# Side-chain substitutions in an antibody Fv against an Anaerofustis regulator

The starting design was an antibody Fv, with a heavy chain (HC) and a light chain (LC), modelled against the iron-only hydrogenase system regulator from Anaerofustis, or possibly one domain of it. Everything said here about binding rests on computed structures and outcomes, with nothing measured.

Target sequence: MRIAVVSMVLDDPTSVQKEVNEVIGSYKDIIKGRMGVPLPDEDVSIISIAVVGEVDMINAFTGRLGKIPNVQVKTSFSKKEI

Starting design: VH: QVQLQESGPGLVKPSETLSLTCTVSGGSMSDKDIIWTWIRQSPGKGLEWIGHIHADGFTIYNPSLKSRLTISIDTSKTQFSLKLSSVTAADTAIYYCVRRLFSDKPGIWGQGTMVTVSS VL: DIQMTQSPSSLSASVGDRVTITCQASQDVVDFLNWYQQKPGKAPKLLIYDASKLQTGVPSRFSGSGSGTDFTFTISSLQPEDIATYFCQHIVTPLWAFGGGTKVEIK

A model of the two together, with the target as the first chain:
């Protein structure tokens, strides 16, 4: 089991927010917390998600997010293993 | 015990489509935590990851092959497949199918099948 | 895309020698790095996962170390049965990549 933060930047969030939320919902078992910051004047949203899971499951989650147009995804892993 | 076996033509003509099937025995393919993978190895070269498919049909492809590549899954037949269009001699390789469960570190590899692209 | 650079591409050593192979990632892969052994005509076999963890049933003469971008695989005392090609692989992202391989031979 690994600990990570999945960070997303959504360009044009109204066009992609539903699909992003559907992917997040399908991976709820690895999600420990979520923070979102809308920047409506810039037409951007930022989402950070704390996850705990096996690396392959986290990669499945981020792989699905990264295929969504206008969504940039980065993962930061803790060096600690649980 | 789960076993994987690659099958398909060993010889494919240039510009045609390479088509392979991996048949899975001793287990189901419906587990969302399993990644079904194609990997190839060119003669004299290292291993190259081709792509993944999940039980629900979601795919991730190697960007270098993406424009020519289709991976498909049929969980009712316990099979997943590879199609690579417009092949050249550079696509001559041993093709492996691999099952990776996130809790099973080594994965399960097929024995590999040699595909030669030649006139 | 993360690229893996493995060196050397080949080496020859005597039985009992210490053998060292390196792998360098173009970006931080944390410790999500595997080492495989491949004998002729066979599929690769996992030896080391998570940079330094020995897979069940693998002899203790095999070891791995490193984190981030620089990784080392070591055979402490080369045996005749260790003639093989060795590969590193990262899995830190969904886009997996392998090193180019190192062919190990006995003098």
């Amino acid at each position: 089991m690994r600990i990570a933060v999945v960070s997303m930047v959504l360009d044009d969030p109204t066009s992609v927010q539903k699909e992003v939320n559907e992917v997040i919902g399908s991976y709820k078992d690895i999600i420990k917390g979520r923070m979102g910051v809308p920047l409506p004047d810039e037409d951007v949203s930022i989402i950070s998600i704390a996850v705990v899971g096996e690396v392959d499951m986290i990669n499945a989650f981020t792989g699905r997010l990264g295929k969504i147009p206008n969504v940039q995804v980065k993962t930061s892993f803790s060096k600690k293993e649980i | 015990q789960v076993q994987l076996q690659e099958s398909g033509p060993g010889l494919v003509k240039p510009s045609e489509t390479l088509s392979l099937t991996c048949t899975v025995s001793g287990g189901s393919m419906s587990d969302k935590d399993i990644i079904w993978t194609w990997i190839r190895q060119s003669p004299g070269k290292g291993l190259e990851w081709i792509g993944h498919i999940h039980a629900d049909g979601f795919t991730i492809y190697n960007p270098s092959l993406k424009s020519r590549l289709t991976i498909s899954i049929d969980t009712s037949k316990t099979q997943f497949s590879l199609k690579l269009s417009s092949v050249t001699a550079a696509d001559t390789a041993i093709y492996y199918c691999v099952r990776r469960l996130f809790s099973d570190k080594p994965g399960i590899w097929g024995q590999g099948t040699m595909v030669t692209v030649s006139s | 895309d993360i690229q893996m650079t493995q060196s050397p591409s080949s080496l020859s050593a005597s039985v009992g020698d210490r053998v060292t192979i390196t792998c360098q990632a173009s970006q931080d892969v944390v410790d999500f790095l595997n080492w495989y052994q491949q004998k002729p005509g066979k599929a690769p076999k996992l030896l080391i996962y998570d940079a330094s963890k020995l897979q069940t049933g693998v002899p203790s003469r095999f070891s791995g170390s490193g984190s981030g971008t620089d990784f080392t695989f070591t055979i402490s005392s080369l045996q005749p049965e260790d003639i093989a090609t060795y590969f590193c692989q990262h899995i830190v992202t969904p886009l997996w990549a392998f090193g180019g391989g190192t062919k190990v031979e006995i003098k």

Residues are numbered sequentially along each chain, without an antibody numbering scheme.

The HC lay along a helical stretch of the target. HC D56, R100 and K105 formed salt bridges with target R64, D56 and E54, respectively. HC F58 rested against target G63, R64 and K67, and HC F102 against target E54 and D56.

The LC reached from target N59 across to the strand residues R2 and F77. LC F32 covered target R2, V55 and F77, while LC D31 and D50 both paired with target R2. Each variant was compared with the baseline, the best design up to that point.

## 1. HC D56S

For HC D56S, the prediction was a large regression from the baseline. The aspartate in CDR-H2 had formed a salt bridge with target R64, and with serine the complex could no longer be placed reliably. Serine is shorter and uncharged, so the lost pairing was a likely cause. The starting design remained the baseline.

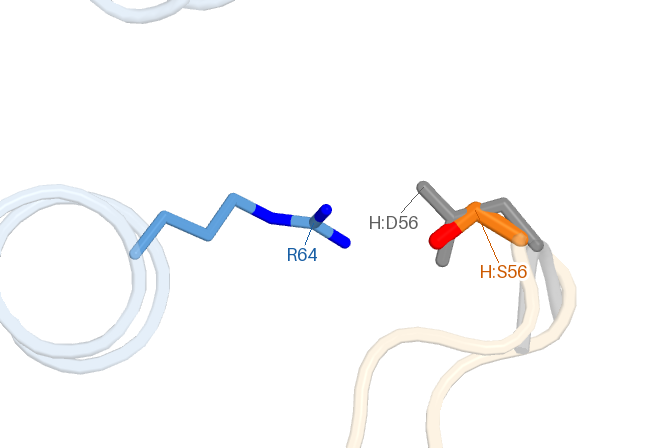
HC D56S laid onto the earlier design's pose near target R64, with the old side chain gray, the new one orange and target residues blue. Dashes in these pictures mark polar contacts in a single prediction; the text counts only contacts that most of the models share.

## 2. HC H54L and LC L95E

HC H54L with LC L95E was expected to improve binding greatly. The CDR-H2 histidine had rested on target A60, whereas leucine only grazed target A60 and R64. LC position 95, in CDR-L3, had no lasting target contact before or after, and LC P94 lost touch with target G63. These contacts did not explain the gain, and neither substitution could be credited alone. Both entered the baseline.

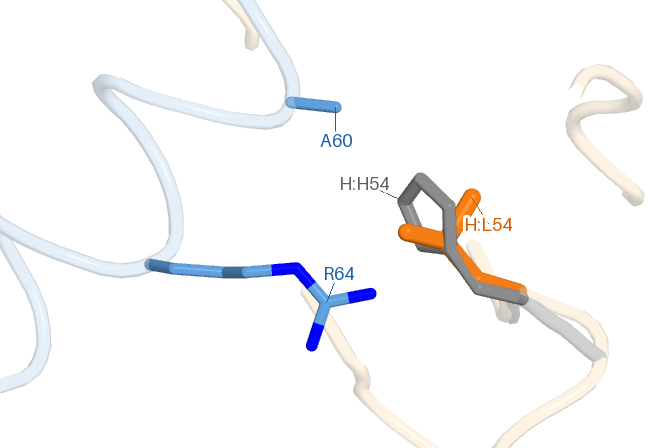
HC H54L with target A60 and R64.

## 3. HC F58R

In the predictions, HC F58R appeared to compromise binding severely. The CDR-H2 phenylalanine had lain across target G63, R64 and K67, but the arginine variant found no dependable placement. A glycine leaves the helix surface open to a flat ring, and the long arms of arginine and lysine add nonpolar surface. The substitution probably gave up that fit while bringing positive charge to a positive patch. It was dropped.

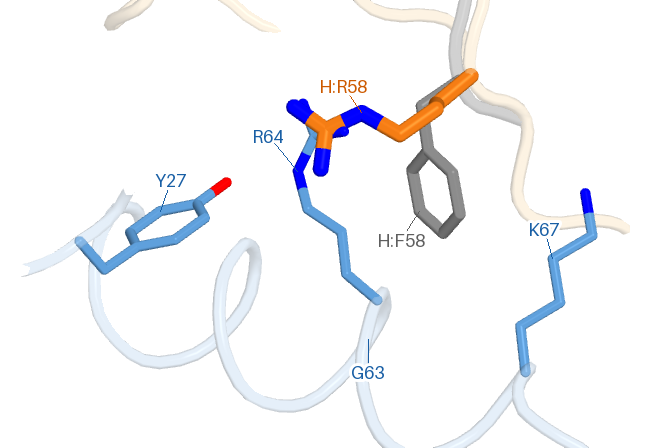
HC F58R laid onto the earlier design's pose, with target Y27, G63, R64 and K67.

## 4. HC F58L and HC R100F

Together, HC F58L and R100F weakened predicted binding sharply, and the modelled arrangement became uncertain. One removed the ring lying on target G63, R64 and K67. The other removed the CDR-H3 arginine that had pressed against target D56 and formed a salt bridge with it. Either loss could have mattered, and neither substitution was kept.

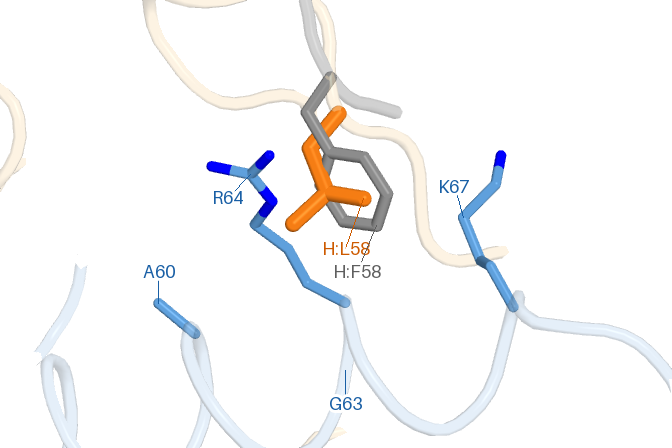
HC F58L with target A60, G63, R64 and K67.

## 5. HC R100K

HC R100K gave a computed improvement on the baseline. Lysine kept the salt bridge with target D56, though without the arginine's additional packing. Elsewhere, LC P94 regained target G63, and LC K53 no longer sat near the like charge of target R2. The slimmer cation may have let the Fv settle more comfortably while preserving the charge pair. HC K100 was carried forward.

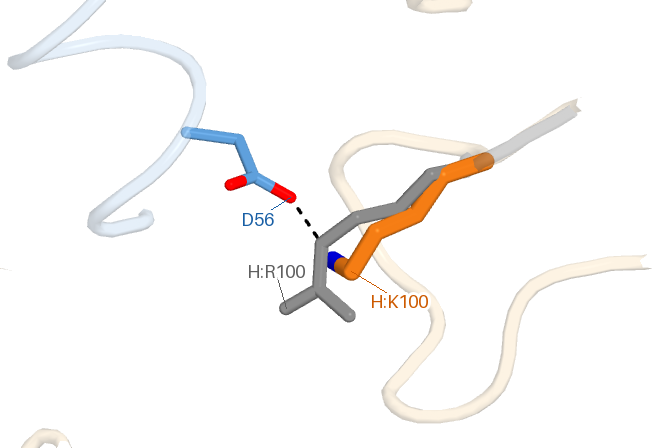
HC R100K with target D56.

## 6. HC F58L and LC D31E

HC F58L with LC D31E was expected to weaken binding. Leucine touched only target R64, giving up the ring's contacts with target G63 and K67. In CDR-L1, the glutamate preserved the salt bridge with target R2 and was no longer close to target E81.

Like charges met elsewhere, however, with HC D104 near target D56 and LC K53 near target R2. Reduced coverage of the helix was a plausible cause, although the pairing left this unproven. The baseline stood.

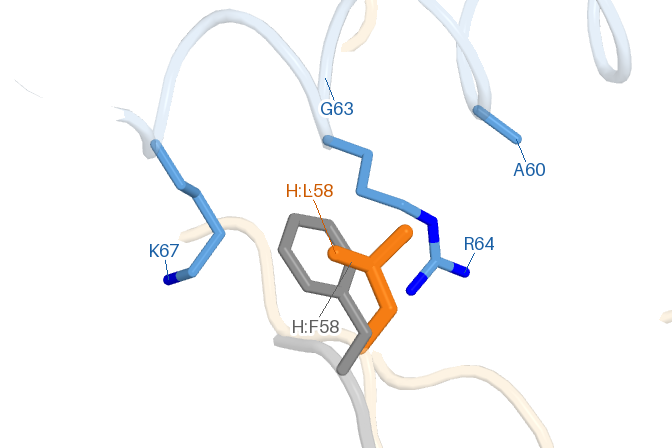
HC F58L beside target A60, G63, R64 and K67.

## 7. HC F102Y

HC F102Y appeared to compromise modelled binding severely. In the baseline, this CDR-H3 phenylalanine lay against target D56 and M57. Tyrosine retained only target D56, and LC P94 slipped off target G63. The added hydroxyl may have been hard to accommodate, drawing the ring away from the nonpolar methionine. Phenylalanine was retained.

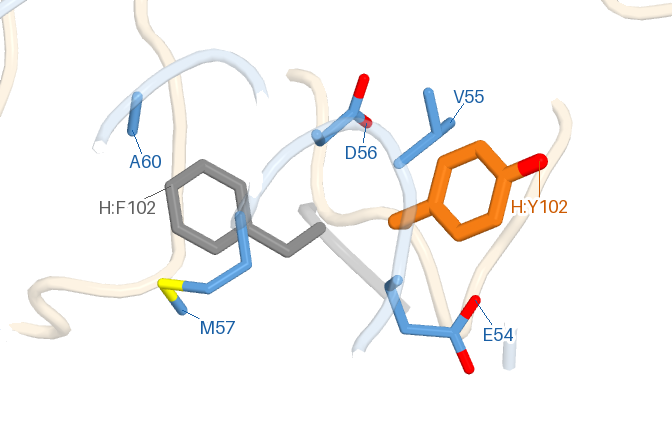
HC F102Y with target E54, V55, D56, M57 and A60.

## 8. HC A55S

HC A55S left predicted binding about as it was. Neither alanine nor serine at this CDR-H2 position made a persistent contact with the target, so the hydroxyl apparently had little to gain or disturb. The baseline kept alanine.

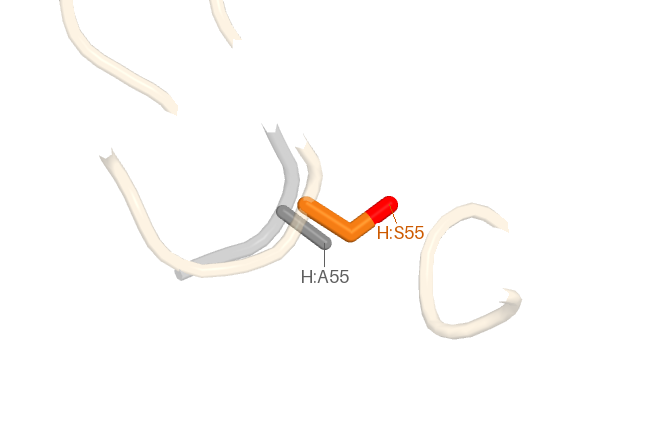
HC A55S, with no target residue close enough to be drawn.

## 9. HC T59E and LC T93D

For HC T59E with LC T93D, the computed result was a regression. In CDR-H2, glutamate kept the backbone hydrogen bond to target K67 and replaced the threonine's side-chain hydrogen bond with a salt bridge. In CDR-L3, aspartate kept the backbone bond to target N59, while neighboring LC P94 lost target G63.

Charged groups are costly to withdraw from water, which may have offset the new salt bridge, but the contacts gave no clear cause. Both threonines stayed.

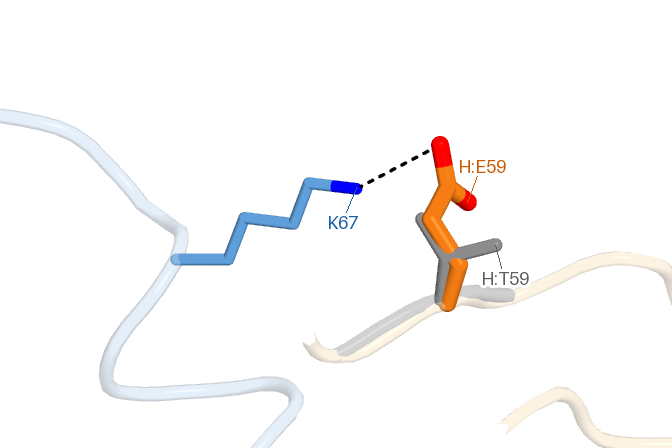
HC T59E with target K67.

## 10. LC V30I and LC D50E

LC V30I with D50E was expected to weaken binding greatly. The CDR-L1 valine had touched target K79, and isoleucine reached target F77 as well. The CDR-L2 glutamate, like the aspartate before it, paired with target R2 and sat near the like charge of target E81. LC P94 again lost target G63.

Each side chain grew by a carbon, so crowding was possible, but these modest contact changes did not account for so large a drop. Neither substitution was adopted.

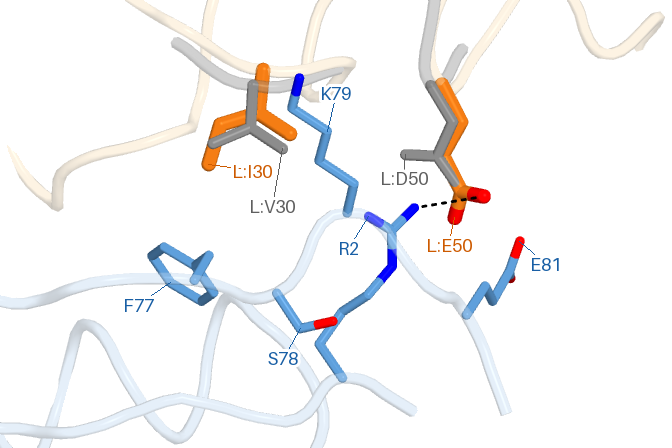
LC V30I and D50E with target R2, F77, S78, K79 and E81.

## 11. HC D56Q and LC V92T

In the models, HC D56Q with LC V92T appeared to cost a great deal of binding. Glutamine lost the salt bridge with target R64 and found no stable contact in its place, and the Fv shifted on the target. The CDR-L3 threonine still lay against target F77, though it offered that ring a more polar surface than valine had. Taken with HC D56S, this pointed to the missing negative charge, without excluding a cost from threonine. The baseline was unchanged.

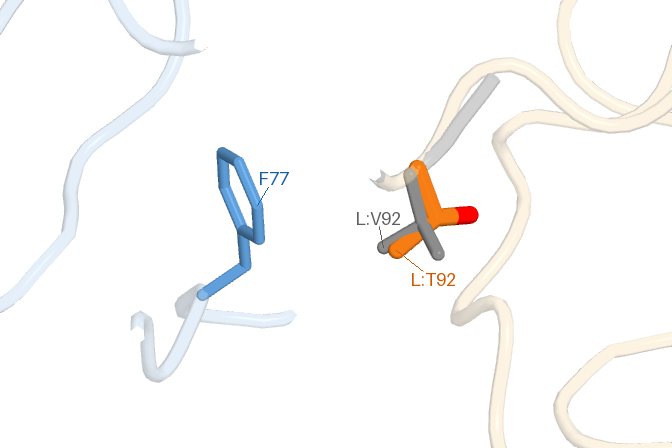
LC V92T with target F77.

## 12. HC I35L and LC F32L

HC I35L with LC F32L strengthened predicted binding. The CDR-H1 leucine touched target D56, just as isoleucine had. The CDR-L1 leucine kept the ring's contacts with target V55 and F77 but cleared target R2.

Elsewhere, LC I91 came against target V55, and framework residue LC S67 gained a hydrogen bond to target K79. A compact, branched side chain at LC position 32 may have let the LC sit closer, although the two substitutions were not tested separately. Both joined the baseline.

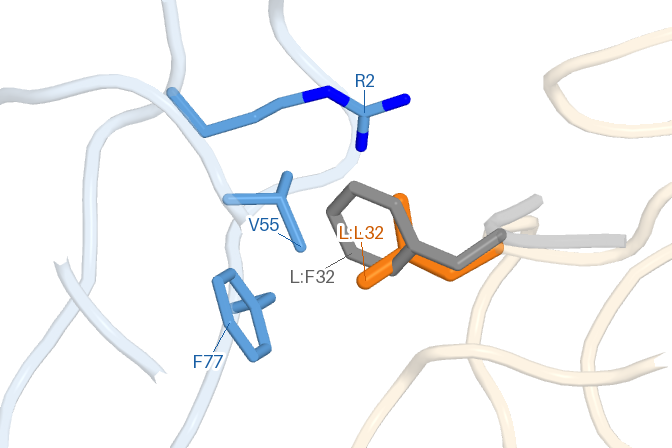
LC F32L with target R2, V55 and F77.

## 13. HC F102R

For HC F102R, the prediction was a large step down from the baseline. Arginine exchanged the ring's packing against target D56 and M57 for a salt bridge with target E54. HC D33 and S103 picked up target M57 and V55, respectively, but HC D104 approached the like charge of target E54, and HC T59 lost its hydrogen bonds to target K67.

As with tyrosine, a more polar side chain had left the methionine, suggesting that this site favored a nonpolar ring. The substitution was discarded.

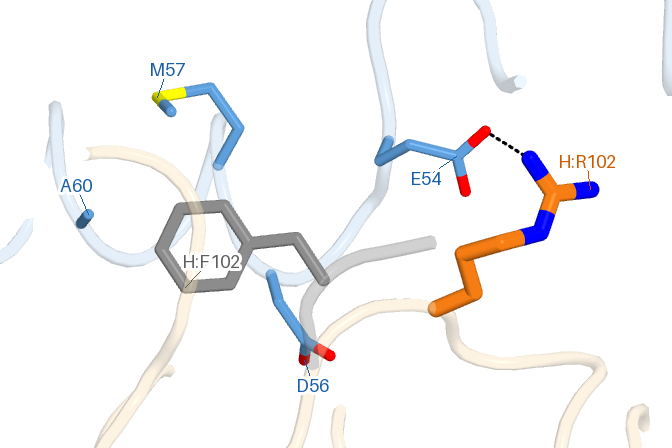
HC F102R with target E54, D56, M57 and A60.

## 14. HC F58N and LC L32W

HC F58N with LC L32W was expected to weaken binding severely, and no trustworthy arrangement of the complex emerged. Asparagine put a small polar group where the ring had covered target G63, R64 and K67. Tryptophan brought much more bulk to the site where leucine had met target V55 and F77. Lost packing, crowding or both could have been responsible. Neither substitution was kept.

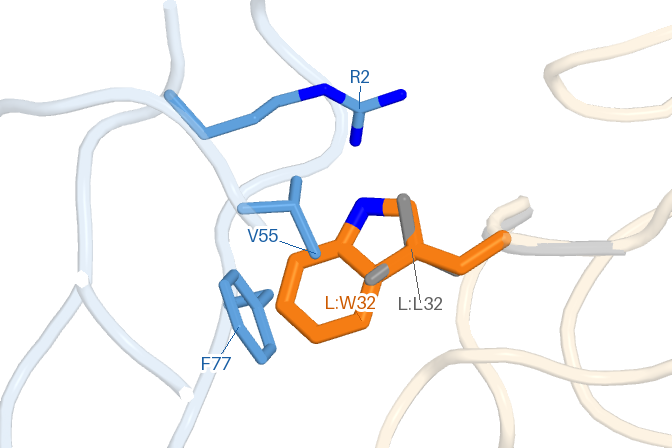
LC L32W laid onto the earlier design's pose, with target R2, V55 and F77.

## 15. HC T59H and LC L32M

HC T59H with LC L32M appeared to reduce computed binding. Histidine preserved the threonine's backbone and side-chain hydrogen bonding to target K67. Methionine kept target V55 and F77 and also reached target R2, as the original phenylalanine had.

Meanwhile, LC S67 lost its bond to target K79, LC I91 left target V55, and LC T93 lost its backbone bond to target N59. The longer side chain may have undone the close seating seen with leucine, though histidine could also have contributed. The baseline held.

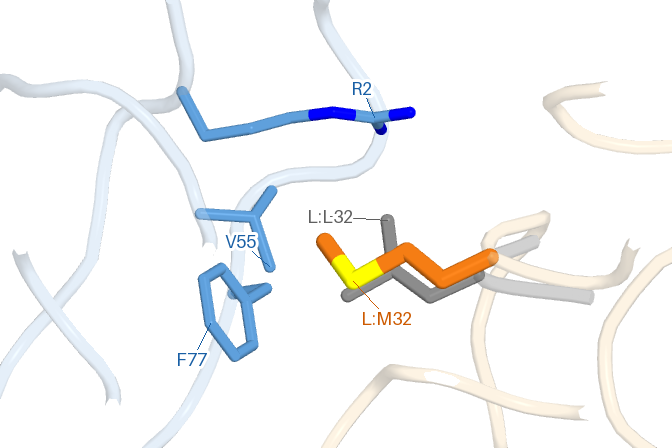
LC L32M with target R2, V55 and F77.

## 16. LC D31Q

LC D31Q weakened predicted binding sharply. Glutamine reduced the salt bridge with target R2 to a hydrogen bond and removed the like-charge encounter with target E81. It also lay against target K79 and bonded to its backbone, while HC S103 gained contact with target E54.

However, the LC S67 bond to target K79 and the LC T93 bond to target N59 disappeared. The new contacts apparently could not replace the charge pair and the bonds lost with it. Aspartate was retained.

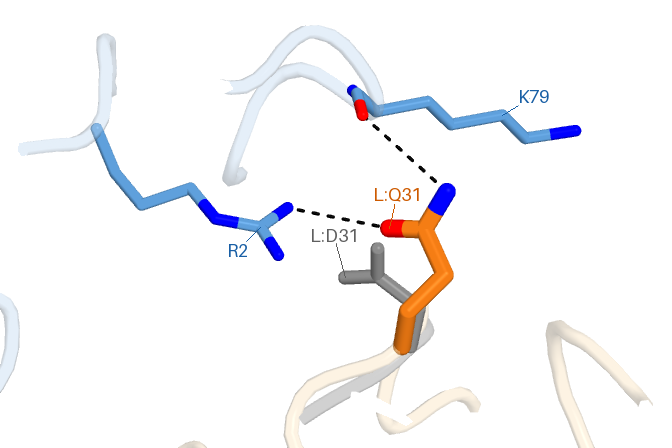
LC D31Q with target R2 and K79.

## The resulting design

The best design was variant 12, carrying HC I35L, H54L and R100K with LC F32L and L95E. It was predicted to bind far better than the starting design, and its interface was modelled with confidence.

Final design: VH: QVQLQESGPGLVKPSETLSLTCTVSGGSMSDKDILWTWIRQSPGKGLEWIGHILADGFTIYNPSLKSRLTISIDTSKTQFSLKLSSVTAADTAIYYCVRKLFSDKPGIWGQGTMVTVSS VL: DIQMTQSPSSLSASVGDRVTITCQASQDVVDLLNWYQQKPGKAPKLLIYDASKLQTGVPSRFSGSGSGTDFTFTISSLQPEDIATYFCQHIVTPEWAFGGGTKVEIK

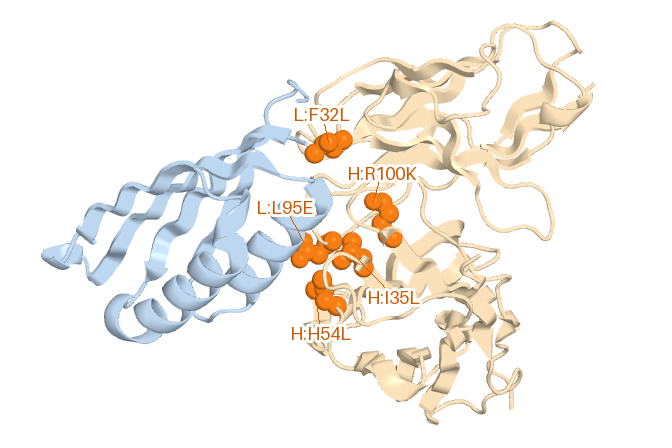
The whole final complex, with the target pale blue, the binder pale orange and side chains that differ from the start as orange spheres.

## What the predictions favored

The predictions favored opposite charges at three sites: HC D56 against target R64, LC D31 against target R2, and HC K100 against target D56, where lysine outperformed arginine. LC D50 and K53 added pairings with target R2 and E81, respectively.

Nonpolar contact was best supplied by phenylalanine at HC 58, over target G63, R64 and K67, and at HC 102, against target D56 and M57. Target V55 and F77 appeared to suit a compact leucine at LC 32, flanked by LC I91 and V92, though that leucine was only tested alongside HC I35L. Hydrogen bonds from HC T59 to target K67, LC S67 to target K79, and the CDR-L3 backbone to target N59 completed the fit.

The predictions argued against neutralizing HC D56 or LC D31 and against replacing either HC phenylalanine. With less certainty, they also disfavored longer or bulkier side chains at LC 30, 32 and 50. A new salt bridge or hydrogen bond was a poor trade when it came at the expense of existing packing or a charge pair.